# Substitutions in a nanobody against a flavodoxin-like domain

The target was the flavodoxin-like domain of pyruvate dehydrogenase [NADP(+)] from *Cryptosporidium parvum*.

Target sequence: MHVLYGTETGNSEEVAQYIQSQLVSRGYSSSSLNLDDLDIDEFLNPDKFSTVIIVTSTSGQGEFPGSSGILYEALLKKHLENQDDKFCSFMRFGIFGLGDSNYVFFNEAAKKWDKLLLDCGAVRIGAVGMGDDQSEEKYETELIEWLPDYL

Starting nanobody, numbered sequentially along the chain: EVQLLESGGGEVQPGGSLRLSCAASGFTFSYSLMSWYRQAPGKQREWVSTISIIGRTAYAESVKGRFTISRDNAKNTLYLQMSSLRAEDTAVYYCAALKQFPFLRRAKDESYYDYWGQGTLVTVKP

Predicted complex (target, then binder):
């Protein structure tokens, strides 16, 4: 299981690295990879990304962090060109978002990834994790409850 | 058994330099956020610098530009390069490790740290 992250300031990368360390400590093969560094052919490789966790923040106007929107838009374009092609049907996924409920676009990047992957035939494991900087321990409040479902 | 063993403390003239080391064992060093704290005589222990599991660094305002934190995960060792030392830098310097949710935002709150070293004394002469 690989952990794919989208980050602006490094917070999502730290969460992804922590999740990866928990998986490795339990005997899983796992790596932490930046969504900025994946193209569509790599992402759709079923031998590598059959089970993934996506950890992403959201930019202030509801945008994808860093350059991760490039991969998202490529996948969206492929989906819109043939909506009956469930080209992610090999994939199981989890999502954890780092957000702030003071903003209208609360965890928008995570929600967009979830909807797109589901529309492309992938199966979500568990619930979408909605990290919130307004929580008592920031996104850690939600991460503590969300993470155990993924081991 | 977890151990954090600081070394490299000593006496130095104002404007001088020291390099502190912290040798870690008994836990997976690379999965931990690592920090330096210090305690001057008669004062509360205060945060100095942090390096995260991904290498992000942060510094107390009083040491920015003079101190550099680094880590060597292959050697399980944390470092603090101190330069332009001043009398107010005189303190016992502690190495600390944060395993559970080792995120940079937790760095300044000593209550989150799982392990502490015994400290190494740095004395900057008047």
């Amino acid at each position: 299981m690989h952990v794919l992250y989208g980050t602006e300031t490094g917070n999502s990368e730290e969460v992804a690295q922590y999740i990866q360390s928990q998986l490795v400590s339990r005997g899983y093969s796992s790596s932490s990879l930046n969504l900025d560094d994946l193209d569509i052919d790599e992402f759709l490789n079923p031998d590598k990304f059959s089970t993934v966790i996506i950890v992403t923040s959201t930019s202030g106007q509801g945008e994808f962090p860093g350059s991760s929107g490039i991969l998202y838009e490529a996948l969206l374009k492929k989906h819109l060109e043939n909506q009956d092609d469930k080209f992610c049907s090999f994939m199981r996924f989890g999502i954890f978002g780092l957000g702030d409920s003071n903003y209208v676009f609360f965890n928008e990047a995570a929600k967009k990834w979830d909807k797109l992957l589901l529309d492309c035939g992938a199966v979500r494991i568990g619930a979408v994790g909605m990290g919130d900087d307004q929580s008592e321990e920031k996104y850690e409040t939600e991460l503590i409850e969300w993470l155990p479902d993924y081991l | 058994e977890v151990q954090l063993l600081e070394s490299g403390g000593g006496e130095v003239q104002p404007g001088g330099s020291l390099r502190l080391s912290c040798a870690a064992s008994g836990f997976t060093f690379s999965y931990s956020l690592m920090s330096w704290y210090r305690q001057a005589p008669g004062k509360q222990r205060e945060w100095v610098s942090t390096i995260s599991i991904i290498g992000r660094t942060a510094y107390a305002e009083s040491v920015k530009g003079r101190f550099t934190i680094s880590r060597d995960n292959a050697k399980n060792t944390l470092y603090l390069q101190m330069s332009s030392l001043r009398a107010e830098d005189t303190a016992v310097y502690y190495c600390a490790a944060l395993k559970q949710f080792p995120f940079l935002r937790r760095a300044k709150d000593e209550s989150y740290y799982d392990y502490w070293g015994q400290g190494t004394l740095v004395t900057v002469k008047p």

All structures and binding outcomes here were computed, and none was measured.

## Design 1: P102I

With P102I installed, the nanobody was predicted to bind about as well as its parent, the starting sequence, which was kept. Pro102 in the binder's CDR3 had rested against target Tyr18, whereas isoleucine only grazed target Glu14. Changes elsewhere may have balanced out: binder Arg106 gained a salt bridge to target Glu137, while binder Ser52 lost its hydrogen bond to target Glu14.

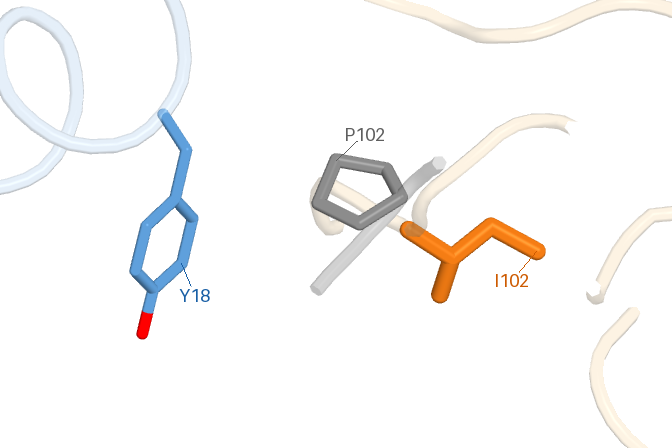
P102I beside target Tyr18, with the old side chain gray, the new one orange and the target blue. The close-ups each come from a single predicted structure, whose polar contacts are dashed; only those that persist from model to model count as bonds in the text.

## Design 2: Q100H

For Q100H, predicted binding was much like the parent's, and the substitution was not retained. Binder Gln100 had no steady partner, and histidine merely brushed target Tyr18, apparently too lightly to matter.

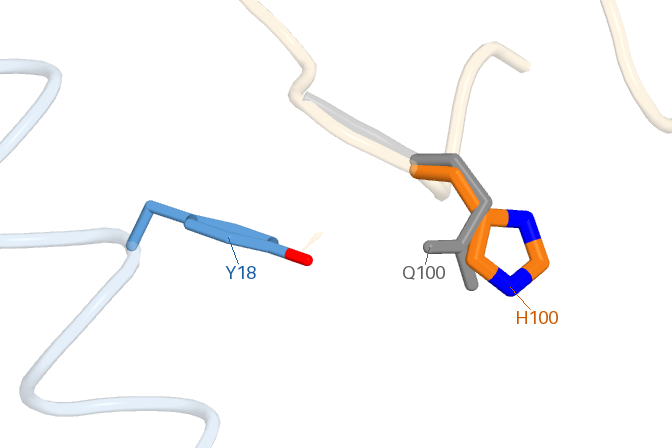
Q100H beside target Tyr18.

## Design 3: Y31M

Once Y31M was introduced, the computed interaction weakened greatly. Tyr31 in the binder's CDR1 had lain against target Ser21, and the methionine design could not be placed reliably. A flexible chain may be a poor replacement for a flat ring on this helix.

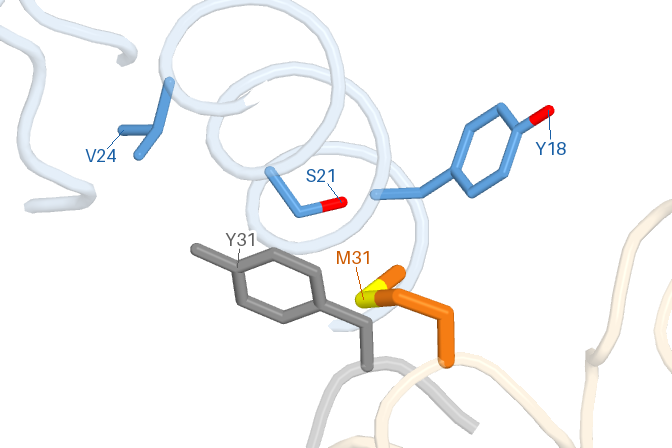
Y31M with target Tyr18, Ser21 and Val24.

## Design 4: I53Y, R56K and R106H

The binder bearing I53Y, R56K and R106H was predicted to engage the target far less tightly than the parent, and its position was uncertain. Binder Ile53 had touched target Gln17, while binder Arg56 and Arg106 had formed salt bridges with target Glu14 and Glu140, respectively. Lysine offers fewer hydrogen bonds than arginine and histidine is mostly uncharged, but this design could not apportion the blame.

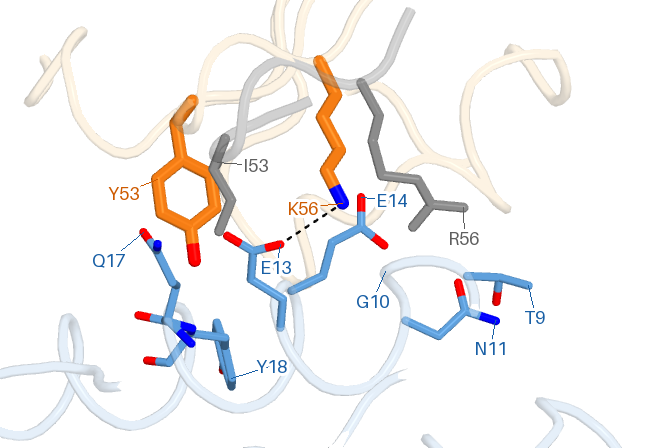
R56K and I53Y near target Asn11, Glu14 and Gln17.

## Design 5: P102V

Modeling suggested that P102V loosened binding greatly, leaving no dependable structure. Losing the binder proline's contact with target Tyr18 was an insufficient explanation, because isoleucine had given it up without penalty. The contacts did not reveal why two such similar replacements diverged.

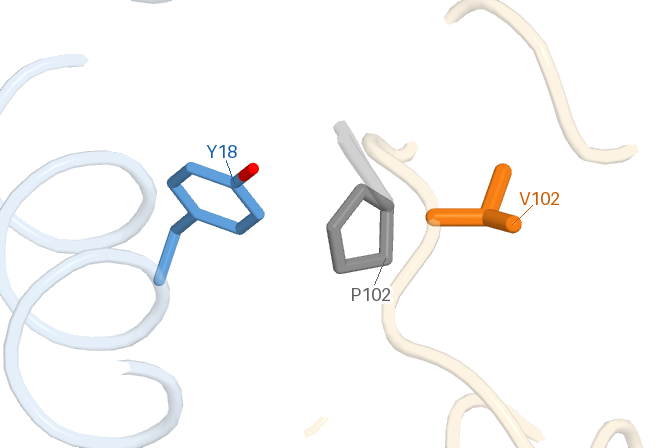
P102V beside target Tyr18.

## Design 6: I53Y

I53Y alone was predicted to disfavor complex formation. No trustworthy pose emerged, but tyrosine may have been too bulky where Ile53 in the binder's CDR2 met target Gln17. The penalty was smaller than in design 4, suggesting that one or both arginine replacements had added to that loss.

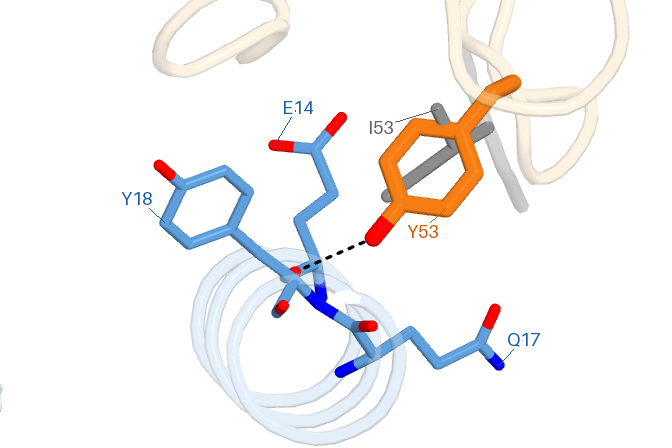
I53Y with target Glu14, Gln17 and Tyr18.

## Design 7: F103L

With F103L in place, the nanobody was computed to be a roughly equivalent binder, and the parent stayed. Binder Phe103 had nestled among target Glu14, Val15, Tyr18, Tyr139, Glu140 and Leu143. Leucine no longer reached Tyr18 or Leu143 but kept the rest, so a smaller hydrophobic group seemed adequate between these helices.

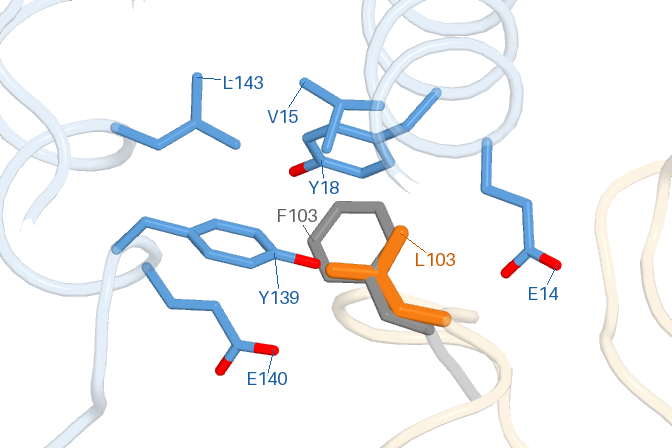
F103L among target Val15, Tyr18, Tyr139 and Leu143.

## Design 8: I54L

As for I54L, predicted binding was looser than the parent's. Binder Ile54 had fitted against target Gly10, Glu13, Glu14 and Gln17, while the leucine design had no reliable placement. Since these side chains are isomers, the position of the branch probably mattered.

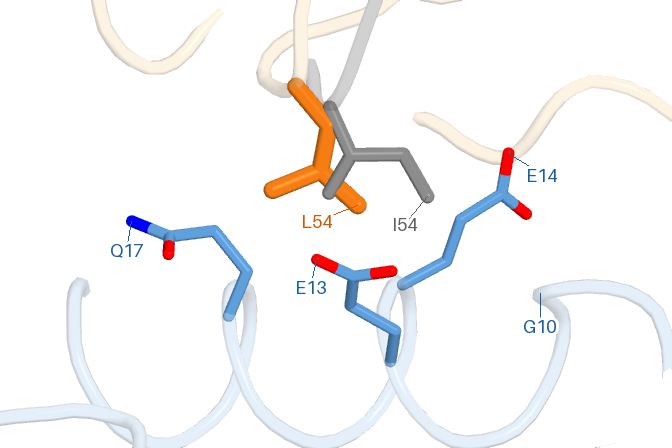
I54L with target Gly10, Glu13, Glu14 and Gln17.

## Design 9: R56T

Once R56T was introduced, the modeled interaction strengthened, and this design became the parent. Binder Arg56 had hydrogen-bonded to target Asn11 and the backbone of Thr9 and Gly10, besides pairing with Glu14. Threonine made no lasting contact, and binder Ser52 lost its hydrogen bond to target Glu14. These losses did not explain the gain, although desolvating and immobilizing an arginine can cost more than its bonds repay.

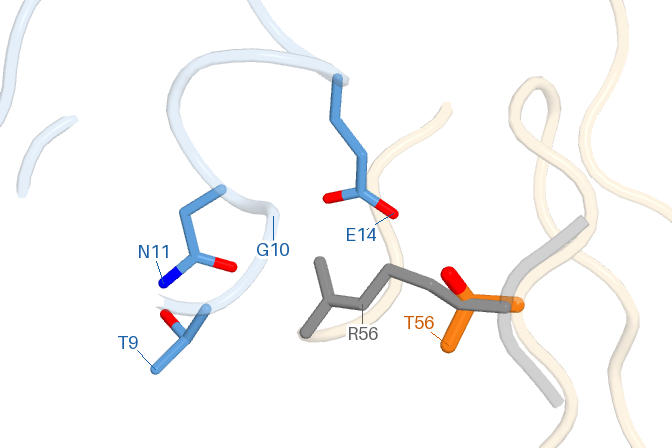
R56T with target Thr9, Gly10, Asn11 and Glu14.

## Design 10: K99M

The binder bearing K99M was expected to hold the target slightly more tightly than the parent, so K99M was carried forward alongside R56T. Lysine and methionine both only skimmed target Tyr18. The substitution removed a positive charge from CDR3, but no new contact accounted for the small benefit.

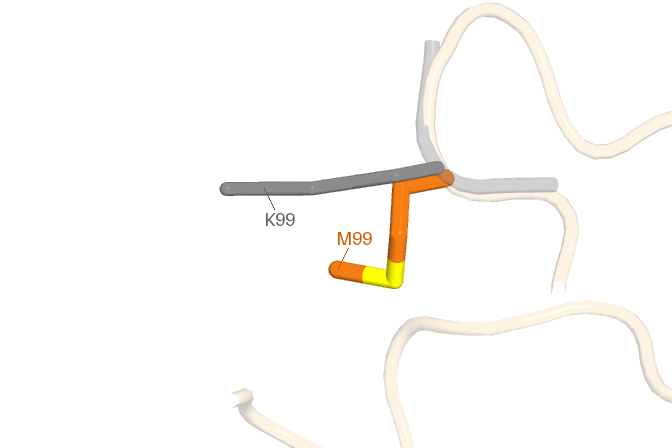
K99M, with no target residue near enough to be drawn.

## Design 11: R105Y

The modeled complex suggested that R105Y loosened binding relative to the parent. Like binder Arg105, tyrosine hydrogen-bonded to the backbone of target Glu137 and lay against Lys138 and Tyr139. However, the salt bridge to target Glu140 became a hydrogen bond, and binder Ile53 lost contact with target Gln17. Either change could have contributed.

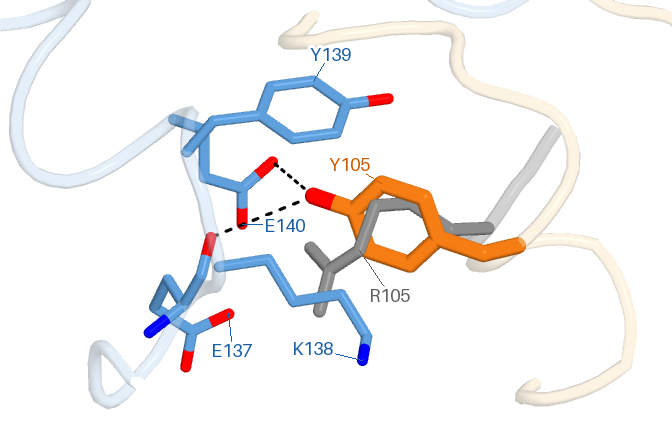
R105Y with target Glu137, Lys138, Tyr139 and Glu140.

## Design 12: Y31F, R105W and R106N

Together, Y31F, R105W and R106N were predicted to leave complex formation about unchanged, and the parent was kept. Binder Phe31 reached target Val24 as well as Ser21. Binder Trp105 added contact with target Asn11 while staying against Lys138 and Tyr139. At binder positions 105 and 106, salt bridges to target Glu140 gave way to hydrogen bonds, so extra packing may have offset lost charge pairing.

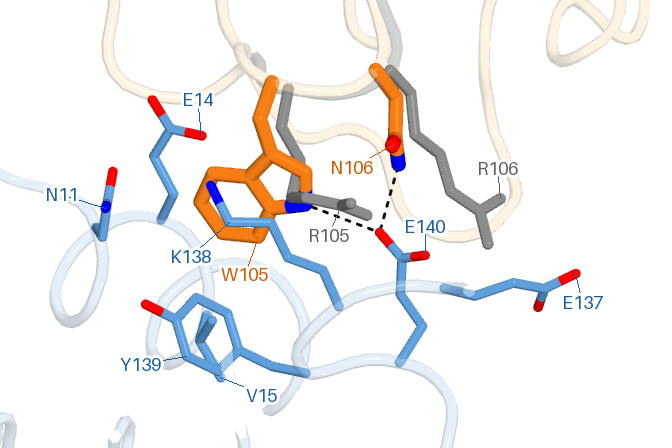
R105W and R106N near target Asn11, Lys138, Tyr139 and Glu140.

## Design 13: Y31N, S52R and L104N

With Y31N, S52R and L104N installed, the nanobody was predicted to be a far inferior binder, without a credible pose. It lost the ring facing target Ser21 and gained a long side chain where serine had just touched target Glu14. Binder Leu104, whose backbone had hydrogen-bonded to that glutamate, became a polar residue. The individual effects could not be separated.

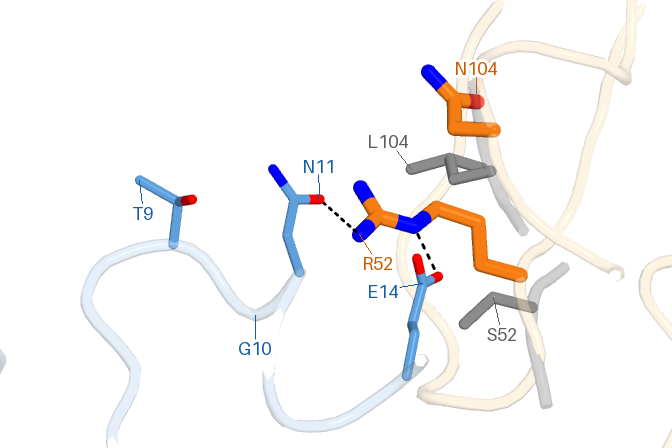
S52R and L104N near target Gly10, Asn11 and Glu14.

## Design 14: T56R

For the reversion T56R, computed binding was looser, and the parent kept threonine. Arginine recovered its bonds to target Asn11 and Glu14. Meanwhile, binder Leu104 lost its backbone hydrogen bond to target Glu14, and binder Arg105 lost its packing against target Lys138 and Tyr139. Here, gains in CDR2 may have come at the expense of CDR3.

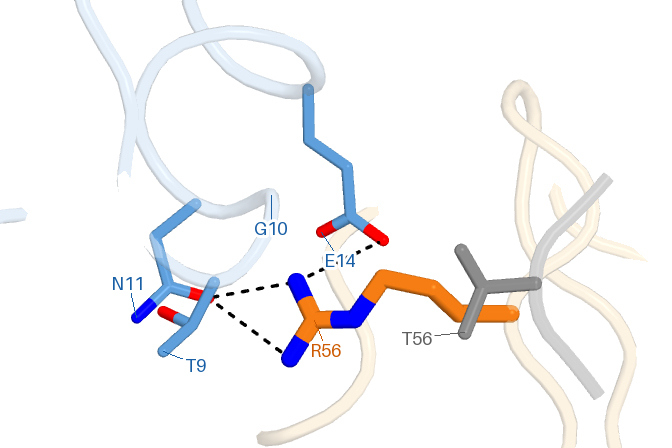
T56R with target Thr9, Gly10, Asn11 and Glu14.

## Design 15: Y31F, T56R and R105W

Once Y31F, T56R and R105W were introduced together, the predicted interaction strengthened greatly, and this design became the parent. Binder Phe31 covered target Ser21 and Val24. Binder Arg56 bonded to target Asn11, Glu14 and the Thr9 backbone. Binder Trp105 gave up the salt bridge to target Glu140 but lay against Asn11, Lys138 and Tyr139.

Unlike in design 14, binder Leu104 kept its backbone hydrogen bond, so Arg56 may have been better accommodated alongside tryptophan. No substitution could claim sole credit, and design 12 differed from this one at both positions 56 and 106.

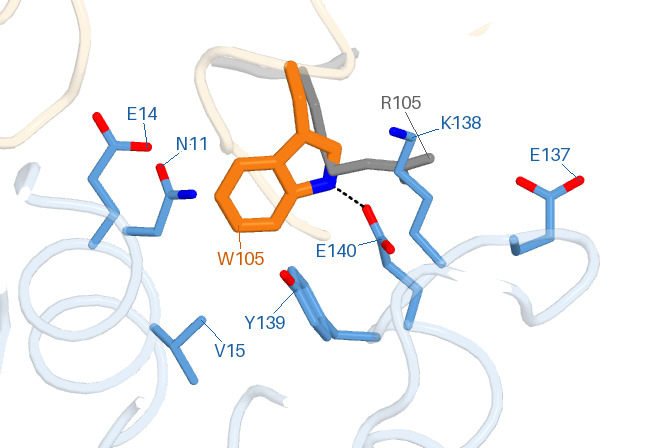
R105W near target Asn11, Lys138, Tyr139 and Glu140.

## Design 16: Q100W

The binder bearing Q100W was predicted to engage the target far less tightly than the parent. Binder Gln100 had only brushed target Tyr18, and the new design's placement was unreliable. Histidine had been tolerated in an earlier parent, so the larger indole may have crowded the interface or reshaped CDR3.

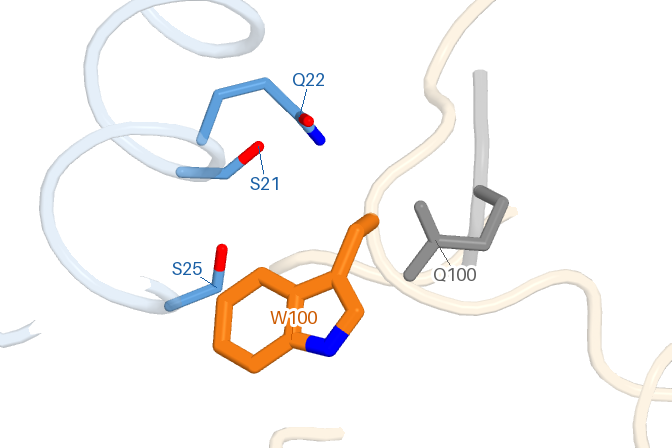
Q100W near target Ser21, Gln22 and Ser25, with the old binder laid onto the new pose.

## Design 17: F31T

The modeled complex indicated that F31T loosened binding, and binder Phe31 was retained. Threonine still touched target Ser21 but no longer reached Val24. Together with the methionine result, this suggested a preference for an aromatic ring here.

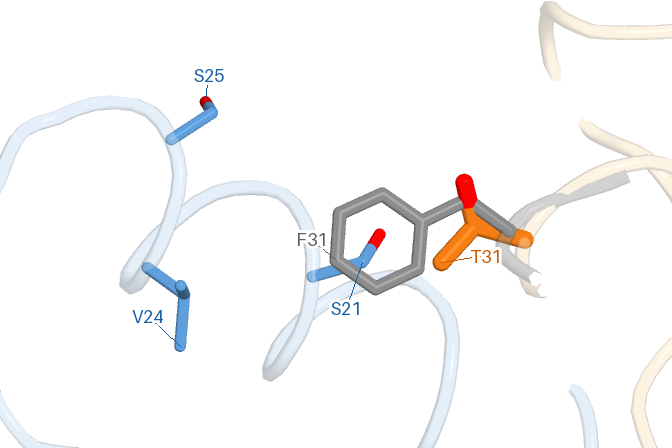
F31T with target Ser21, Val24 and Ser25.

## The final nanobody and what the predictions favored

Design 15 was the best overall, with a confidently modeled interface and far better predicted binding than the start. It carried Y31F, K99M and R105W, with position 56 returned to arginine.

Final sequence: EVQLLESGGGEVQPGGSLRLSCAASGFTFSFSLMSWYRQAPGKQREWVSTISIIGRTAYAESVKGRFTISRDNAKNTLYLQMSSLRAEDTAVYYCAALMQFPFLWRAKDESYYDYWGQGTLVTVKP

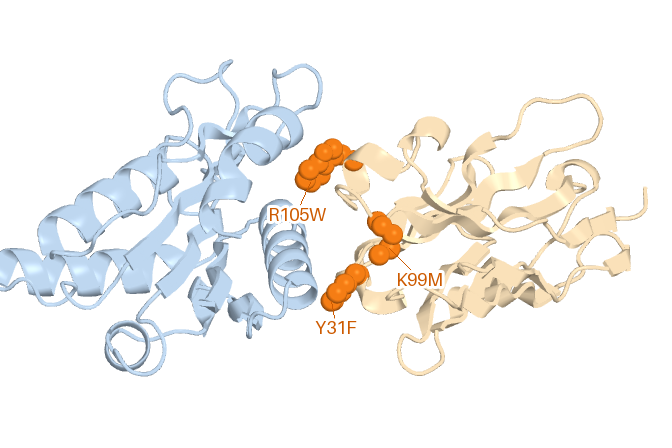
The final complex, with the target pale blue, the binder pale orange and side chains differing from the start as orange spheres.

The predictions favored well-fitted hydrophobic side chains along the target's helices. These were an aromatic ring at binder position 31 against target Ser21 and Val24, and binder Ile53 and Ile54 around target Gln17. Binder Phe101 and Phe103 covered target Tyr18 and Leu143, with leucine tolerated at 103. Methionine at binder position 99 helped slightly.

Polar contacts centered on the target's glutamates. Target Glu14 accepted bonds from binder Ser52, Arg56 and the Leu104 backbone, target Glu140 paired with binder Arg106, and target Glu137 with binder Tyr112. Arg56 was favored in combination with Phe31 and Trp105, whereas threonine did better alongside the original Tyr31 and Arg105.

The predictions argued against nonaromatic residues at binder position 31, tyrosine at 53 or 105, leucine at 54, tryptophan at 100 and valine at 102.